# Fitting a minibinder to adenosylcobinamide kinase

The target is adenosylcobinamide kinase from Veillonellaceae, an enzyme of vitamin B12 biosynthesis; the sequence may cover only one domain. Its site spans several helices and adjoining loops, with both charged and hydrophobic side chains.

Target sequence: MGTLIVVTGGSRSGKSEFAENLARQRSKKTVYIATAVADDEEMKARVARHQKRRPKGWQTVEAACDLPNVTAQAACKYETVLIDSLTTYAASFLYAHRHDESQDTENAALQEMHSLAKAVKTNGATVIIVTDEVGSGIVPDNAVSRAFRDVLGSMNSVLAAEADRVYLSVAGLTVDLKKISVRAEEEI

Starting binder, 66 residues in three helices: HKRREELEGLTDEELDAYNRALALEYGAEYDAVWERFKAGDQSGETRAKLDAAFRNNLFAVALASQ

A model of the two together, with the target as the first chain:
Amino acid sequence: MGTLIVVTGGSRSGKSEFAENLARQRSKKTVYIATAVADDEEMKARVARHQKRRPKGWQTVEAACDLPNVTAQAACKYETVLIDSLTTYAASFLYAHRHDESQDTENAALQEMHSLAKAVKTNGATVIIVTDEVGSGIVPDNAVSRAFRDVLGSMNSVLAAEADRVYLSVAGLTVDLKKISVRAEEEI
Amino acid sequence: HKRREELEGLTDEELDAYNRALALEYGAEYDAVWERFKAGDQSGETRAKLDAAFRNNLFAVALASQ
């Protein structure tokens, strides 16, 4: 049985650093899955600038699509898989579904996340997925940004429900949400 | 728009501001082209502009969120 770990937080929260440190402490056989993949020179430059901060010394696999299958294959070869990030994967996913109705896109996104969780659980590796908490606003607030926020939020909810651990990073501090979470019907 | 070497020289704060500005620019572009599409301009050129603005907006937002 594989282990699914989600690391979330806001922009510049320390979430990527926490996830990298967690992967490094767990294993020397880690692969990094990079989800930002670009198809023109301007986009390549922006993606490359963000990728300069990725950990050195790990092999990297690129996955702009088919993340469940890519993750399953990586989990067969490595003890730890670090996916950074679900955020840019959601952007690629939305772009690929740009001609679909909104409800069809959301349903496909939920199914994709269920498939990803299944790929993790049916393999023996630890998979760490970095994502963003974007519910407090995205600047600017326009139709495309709102669609992104909503799809990423739905993806995050599926993965968090399936995860063994969910970490929240805020201001460089990280907490284990599932360790302290509650359900309303369980409160007295 | 900035070139690769200019991007490499930015601080993290400057890069975040740049991505937010791009998201604003591409969002406005998407909205303008979308209005033309709704008004009946459904040419291949307009569809290509919609796709490009949509993609660019999404990635600007995603990179600014990280």

Every structure and binding effect here is computed, not measured. Each mutant is built from and compared with the template, meaning the best design so far.

## The two binding faces

Binder helices 1 and 2 meet the target around Arg46, Arg49 and His50, while helix 3 lies along the target's Ala91, Tyr95, Val144 and Phe148.

What happens when helix 3 takes R55I, L58Y and L63K? The mutant comes out far behind in the prediction, and the template stays. In the template, Arg55 pairs with the target's Asp39 and Asp40, Leu58 sits among its Leu94, Tyr95, Val144 and Phe148, and Leu63 touches its Arg46 and His50. The mutant cannot be placed reliably, so its contacts are unknown. Lost salt bridges, a bulky ring and a positive charge near an arginine are all plausible causes.

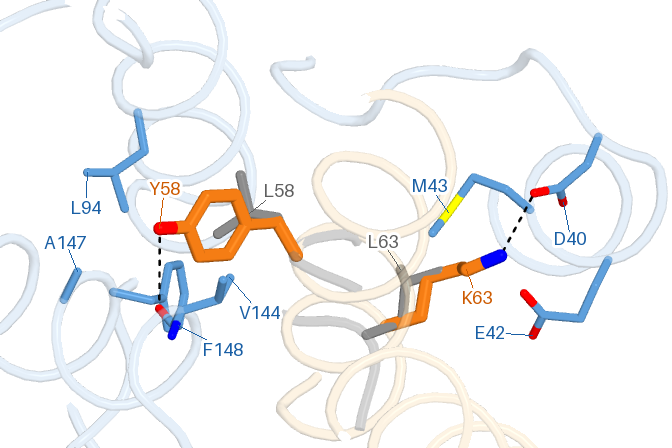
L58Y and L63K near the target's Met43, Leu94, Val144 and Phe148, with old side chains gray, new ones orange and target residues blue. Here and below, any dashes link polar atoms that lie close in one sampled model; the text counts only contacts that most of the models share.

How do R4G, E8F and L15A affect the other face? They bring a predicted loss and are dropped. Gly4 gives up the arginine's contact with the target's Ala45, while Phe8, like the glutamate, only grazes the target. Ala15 still reaches the target's Arg49 but no longer His50. The binder's Leu7 also loses contacts, suggesting that this end loosens, though no one change can be blamed.

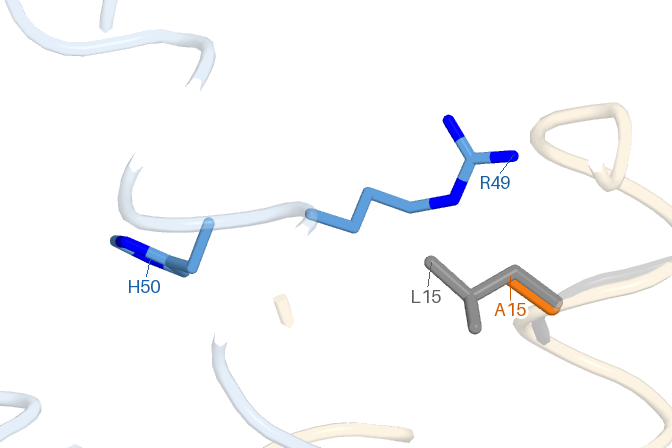
L15A beside the target's Arg49 and His50.

## The middle of helix 3

What do V33A, L58A and V61Y do together? This mutant is predicted to bind more tightly and becomes the template. Position 33 has no lasting target contact either way. Ala58 trades leucine's hydrophobic neighbors for the target's Ala91. Valine at 61 touched the target's Ile138 and Phe148; tyrosine keeps Phe148 and reaches Pro140, Ser145 and Arg149. Less bulk at 58 and more at 61 may seat the helix better, but their shares cannot be separated.

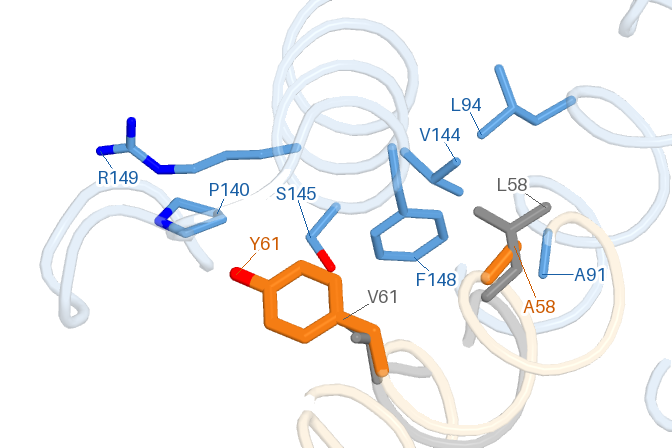
V61Y and L58A among the target's Ala91, Pro140, Val144, Phe148 and Arg149.

What about N57T alone? It comes out ahead in the prediction and is carried forward. Asn57 hydrogen-bonded to the target's Asn142 and Ser145, whereas threonine keeps only the contact with Val144. Meanwhile, the binder's Asp31 meets the target's Asn142 and bonds to the Ala143 backbone. The compact side chain may let this loop settle against the binder, outweighing the lost bonds.

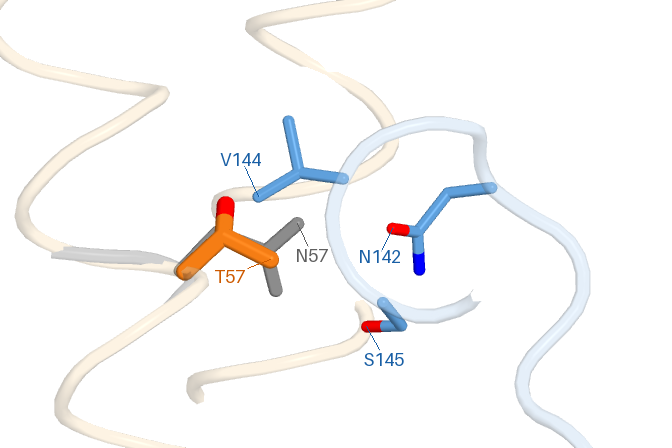
N57T beside the target's Asn142, Val144 and Ser145.

How does A58W fare? It is predicted to bind much more weakly and is discarded. Alanine rested against the target's Ala91; tryptophan lies against Val144 and Phe148 instead, and the binder's Asp31 loses its new contacts. The large ring probably props the surfaces apart, even though its neighbors are hydrophobic.

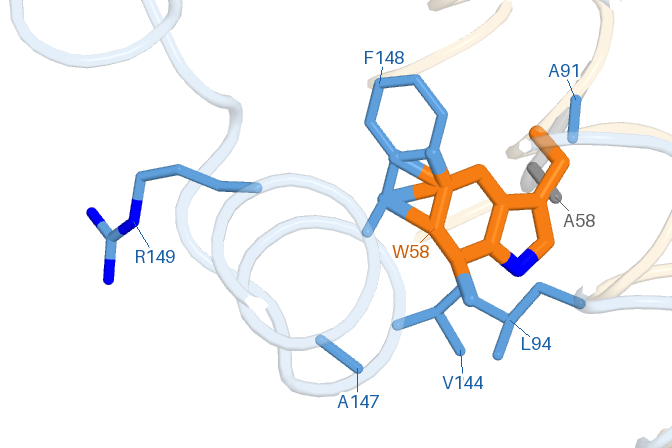
A58W among the target's Ala91, Leu94, Val144 and Phe148.

## Around the target's arginine-rich helix

What does L15F do in helix 2? The prediction is essentially unchanged, so leucine stays. Phenylalanine keeps the contacts with the target's Arg49 and His50 and adds Arg46, a reasonable partner for an aromatic ring. However, the binder's Phe59 shifts from the target's Ala91 and Ser92 toward Ala36, which may offset any benefit.

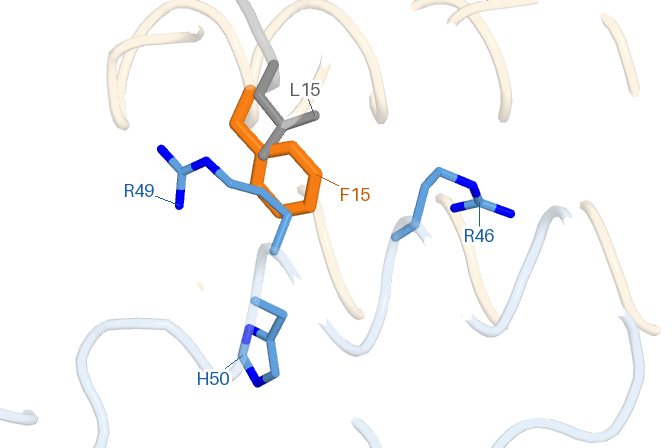
L15F beside the target's Arg46, Arg49 and His50.

And if L15F comes with T11S and R55F? The mutant is level with the template in the prediction and is not kept. Ser11 of the binder bonds through its backbone to the target's Arg49, which threonine only brushed, and Phe15 again adds Arg46. Phe55 forfeits the salt bridges to the target's Asp39 and Asp40 but lies against Met43 and Tyr95. Hydrophobic contact may be standing in for charge pairing.

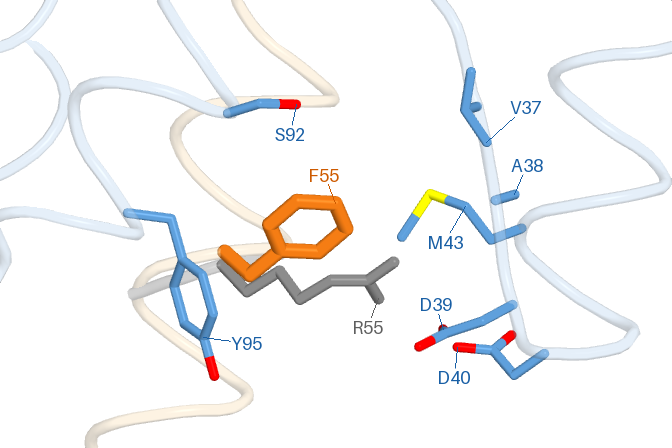
R55F near the target's Asp39, Asp40, Met43 and Tyr95.

## Helix 3 and the binder's tail

What follows from A62G? Predicted binding weakens, and alanine is retained. Its methyl group nestles against the target's Thr87, Thr88 and Phe148, which glycine hardly reaches. New bonds from the binder's tail to the target's Ser11 do not make up the difference. Glycine probably leaves a gap, and it also tends to destabilize helices.

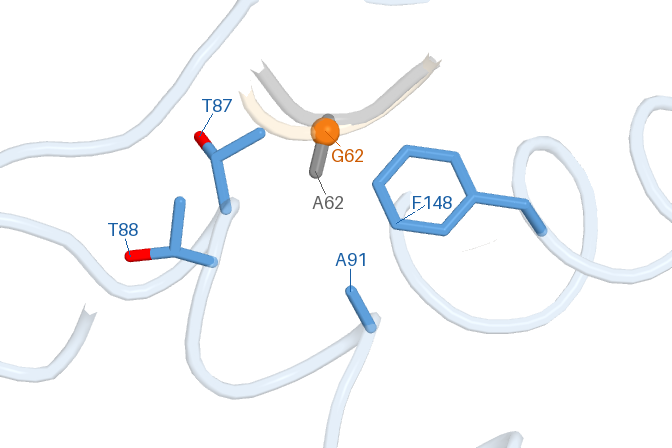
A62G beside the target's Thr87, Thr88 and Phe148.

How do D31N, F59M and Q66Y compare with the template? They come out behind in the prediction and are set aside. Asn31 bonds to the target's Asp141 backbone, giving up Asn142 and Ala143. Met59 keeps the target's Met43 and Ala91 but swaps Ser92 for Thr88. Where Gln66 bonded to the target's Ser85, tyrosine engages Lys15, Ser16, His50, Asp84 and Ser85. Richer contacts at the tail do not ensure a better design, though which change costs most is unclear.

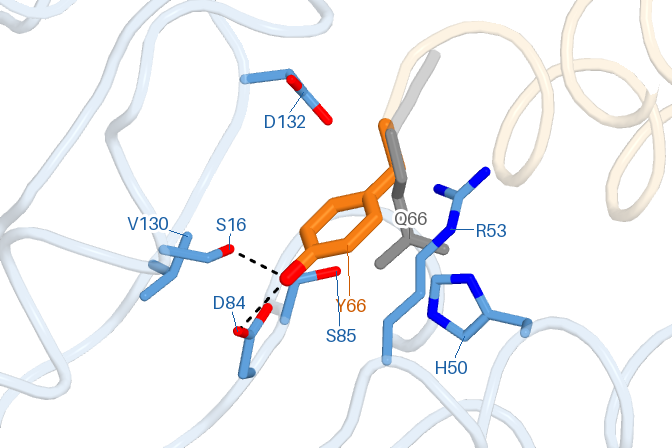
Q66Y among the target's Ser16, His50, Asp84 and Ser85.

What do L15F and R55F do without T11S? There is no clear predicted gain or loss, and the template stands. Phe15 again adds the target's Arg46, and Phe55 exchanges the salt bridges for Met43 while keeping Tyr95. The binder's Thr11 makes the same backbone bond to Arg49 as serine did, so that bond does not require T11S.

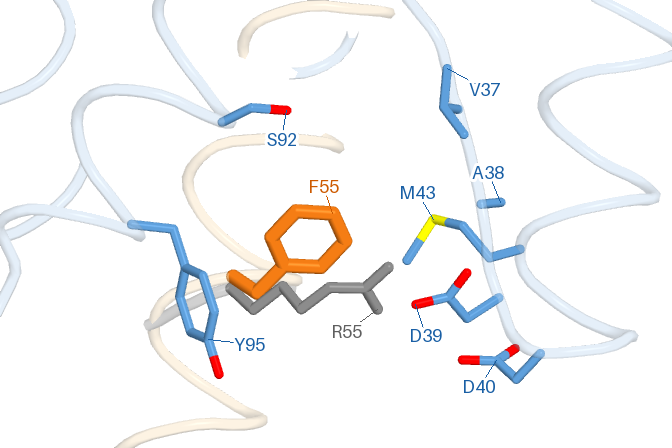
R55F with the target's Asp39, Asp40, Met43 and Tyr95.

What happens when N56E accompanies A58W? The predicted loss is large, and neither is kept. Asn56 only skimmed the target's Met43; glutamate pairs with Arg46 but also approaches the like-charged Asp40. Trp58 spreads from the target's Ala91 to Leu94, Val144, Ser145, Ala147 and Phe148, while the binder's Tyr61 loses Ser145 and Arg149. Given the result for A58W alone, crowding at 58 is the likeliest cause.

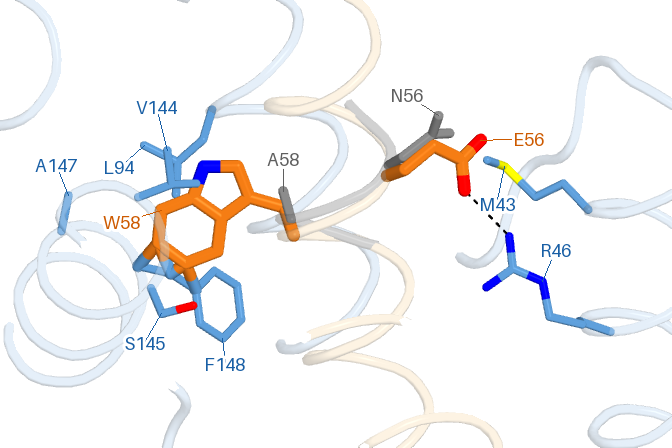
A58W and N56E near the target's Met43, Arg46, Val144 and Phe148.

## The rim of the interface

What does D12E do at the start of helix 2? It leaves predicted binding about where it was, so aspartate remains. The longer acid keeps the salt bridge to the target's Arg49 and adds one to Arg53. Exposed charge pairs compete with water, which may be why this one adds little.

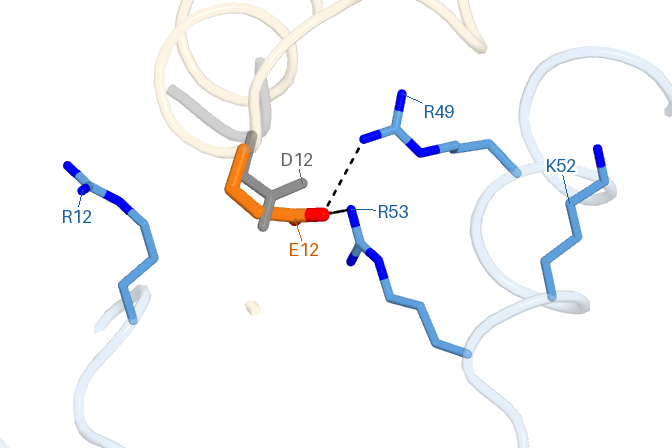
D12E near the target's Arg49 and Arg53.

How about D12E with R55E and Y61V? The prediction again shows a tie, and the template is unchanged. Glu12 pairs with the target's Arg49, as aspartate did. Glu55 replaces the salt bridges with a like charge near the target's Asp39, yet touches Met43 and Tyr95. Val61 keeps the target's Ser145 and Phe148 but loses Pro140 and Arg149. The contacts do not explain the tie, which suggests that neither Arg55 nor Tyr61 is indispensable.

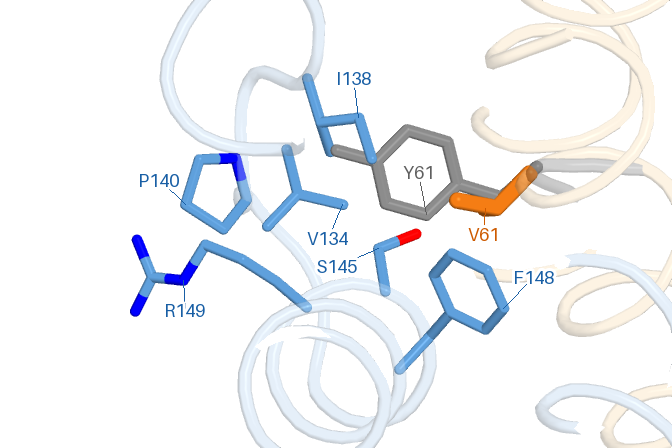
Y61V near the target's Pro140, Ser145, Phe148 and Arg149.

What comes of pairing L15F with L24E? The mutant shows a predicted gain and becomes the template. Phe15 adds the target's Arg46 as before. Leu24 touches the target's Pro140 in some models, whereas glutamate makes no lasting contact. Since L15F alone was neutral, L24E seems to make the difference, by itself or through the pairing. The contacts do not show why, though an acid may suit an exposed position.

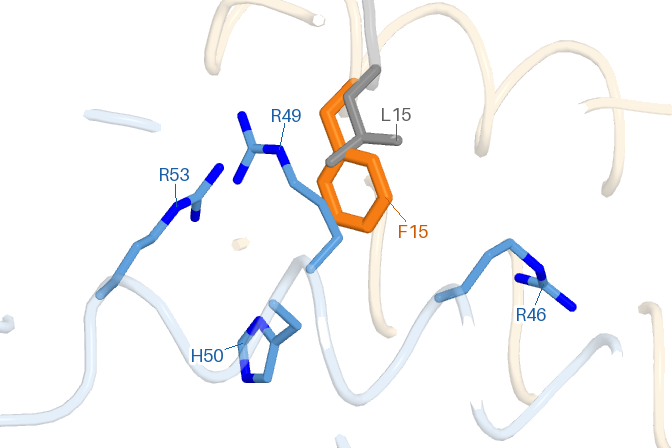
L15F among the target's Arg46, Arg49, His50 and Arg53.

What do the aromatic changes D12W, F54Y and Y61W bring? The mutant is predicted to bind more weakly and is not adopted. Trp12 lies against the target's Arg12, Arg49 and Arg53 but cannot form aspartate's salt bridge. Tyr54 keeps phenylalanine's target neighbors, Leu94, Tyr95, Arg98 and Val144. Trp61 bonds to the target's Ser145 and keeps Phe148, but loses Pro140 and Arg149. The lost charge pair or the added bulk could be responsible.

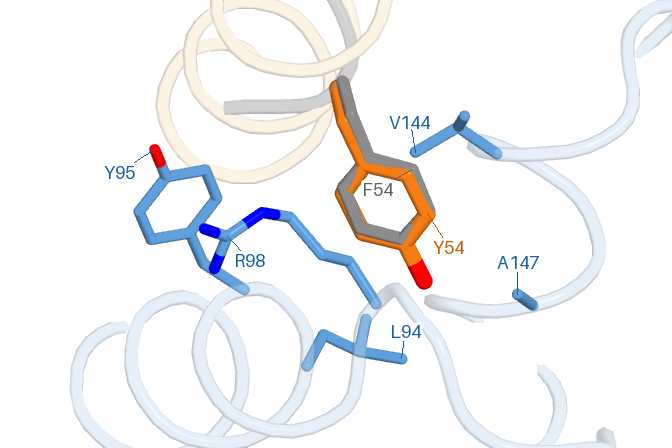
F54Y beside the target's Leu94, Tyr95, Arg98 and Val144.

## What this target wants

The best design carries L15F, L24E, V33A, N57T, L58A and V61Y. It comes out far ahead of the starting binder in the prediction, with a confidently modelled interface.

Final binder: HKRREELEGLTDEEFDAYNRALAEEYGAEYDAAWERFKAGDQSGETRAKLDAAFRNTAFAYALASQ

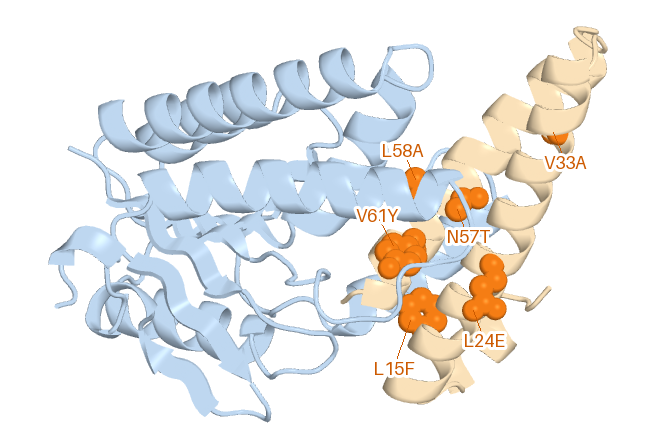
The final complex, with the target pale blue, the binder pale orange and side chains that differ from the start as orange spheres.

The predictions favor small side chains where helix 3 lies closest: alanine at 58 against the target's Ala91, alanine at 62 against its Thr87, Thr88 and Phe148, and threonine at 57 beside its Val144. Binder aromatics at 54, 59 and 61 surround these, although valine at 61 is tolerated in one combination.

On the other face, the favored designs keep an acid at 12 for the target's Arg49, and leucine or phenylalanine at 15 against its Arg49 and His50. The best also has Asp31 at the target's Asn142 loop, and glutamate at 24, clear of the target. Position 55 appears permissive, with arginine, phenylalanine and glutamate all reaching the target's Tyr95.

The predictions argue most clearly against tryptophan at 58 and glycine at 62. More tentatively, they discourage tyrosine at 58, stripping side chains from 4 and 15 together, and adding large rings merely to gain contacts.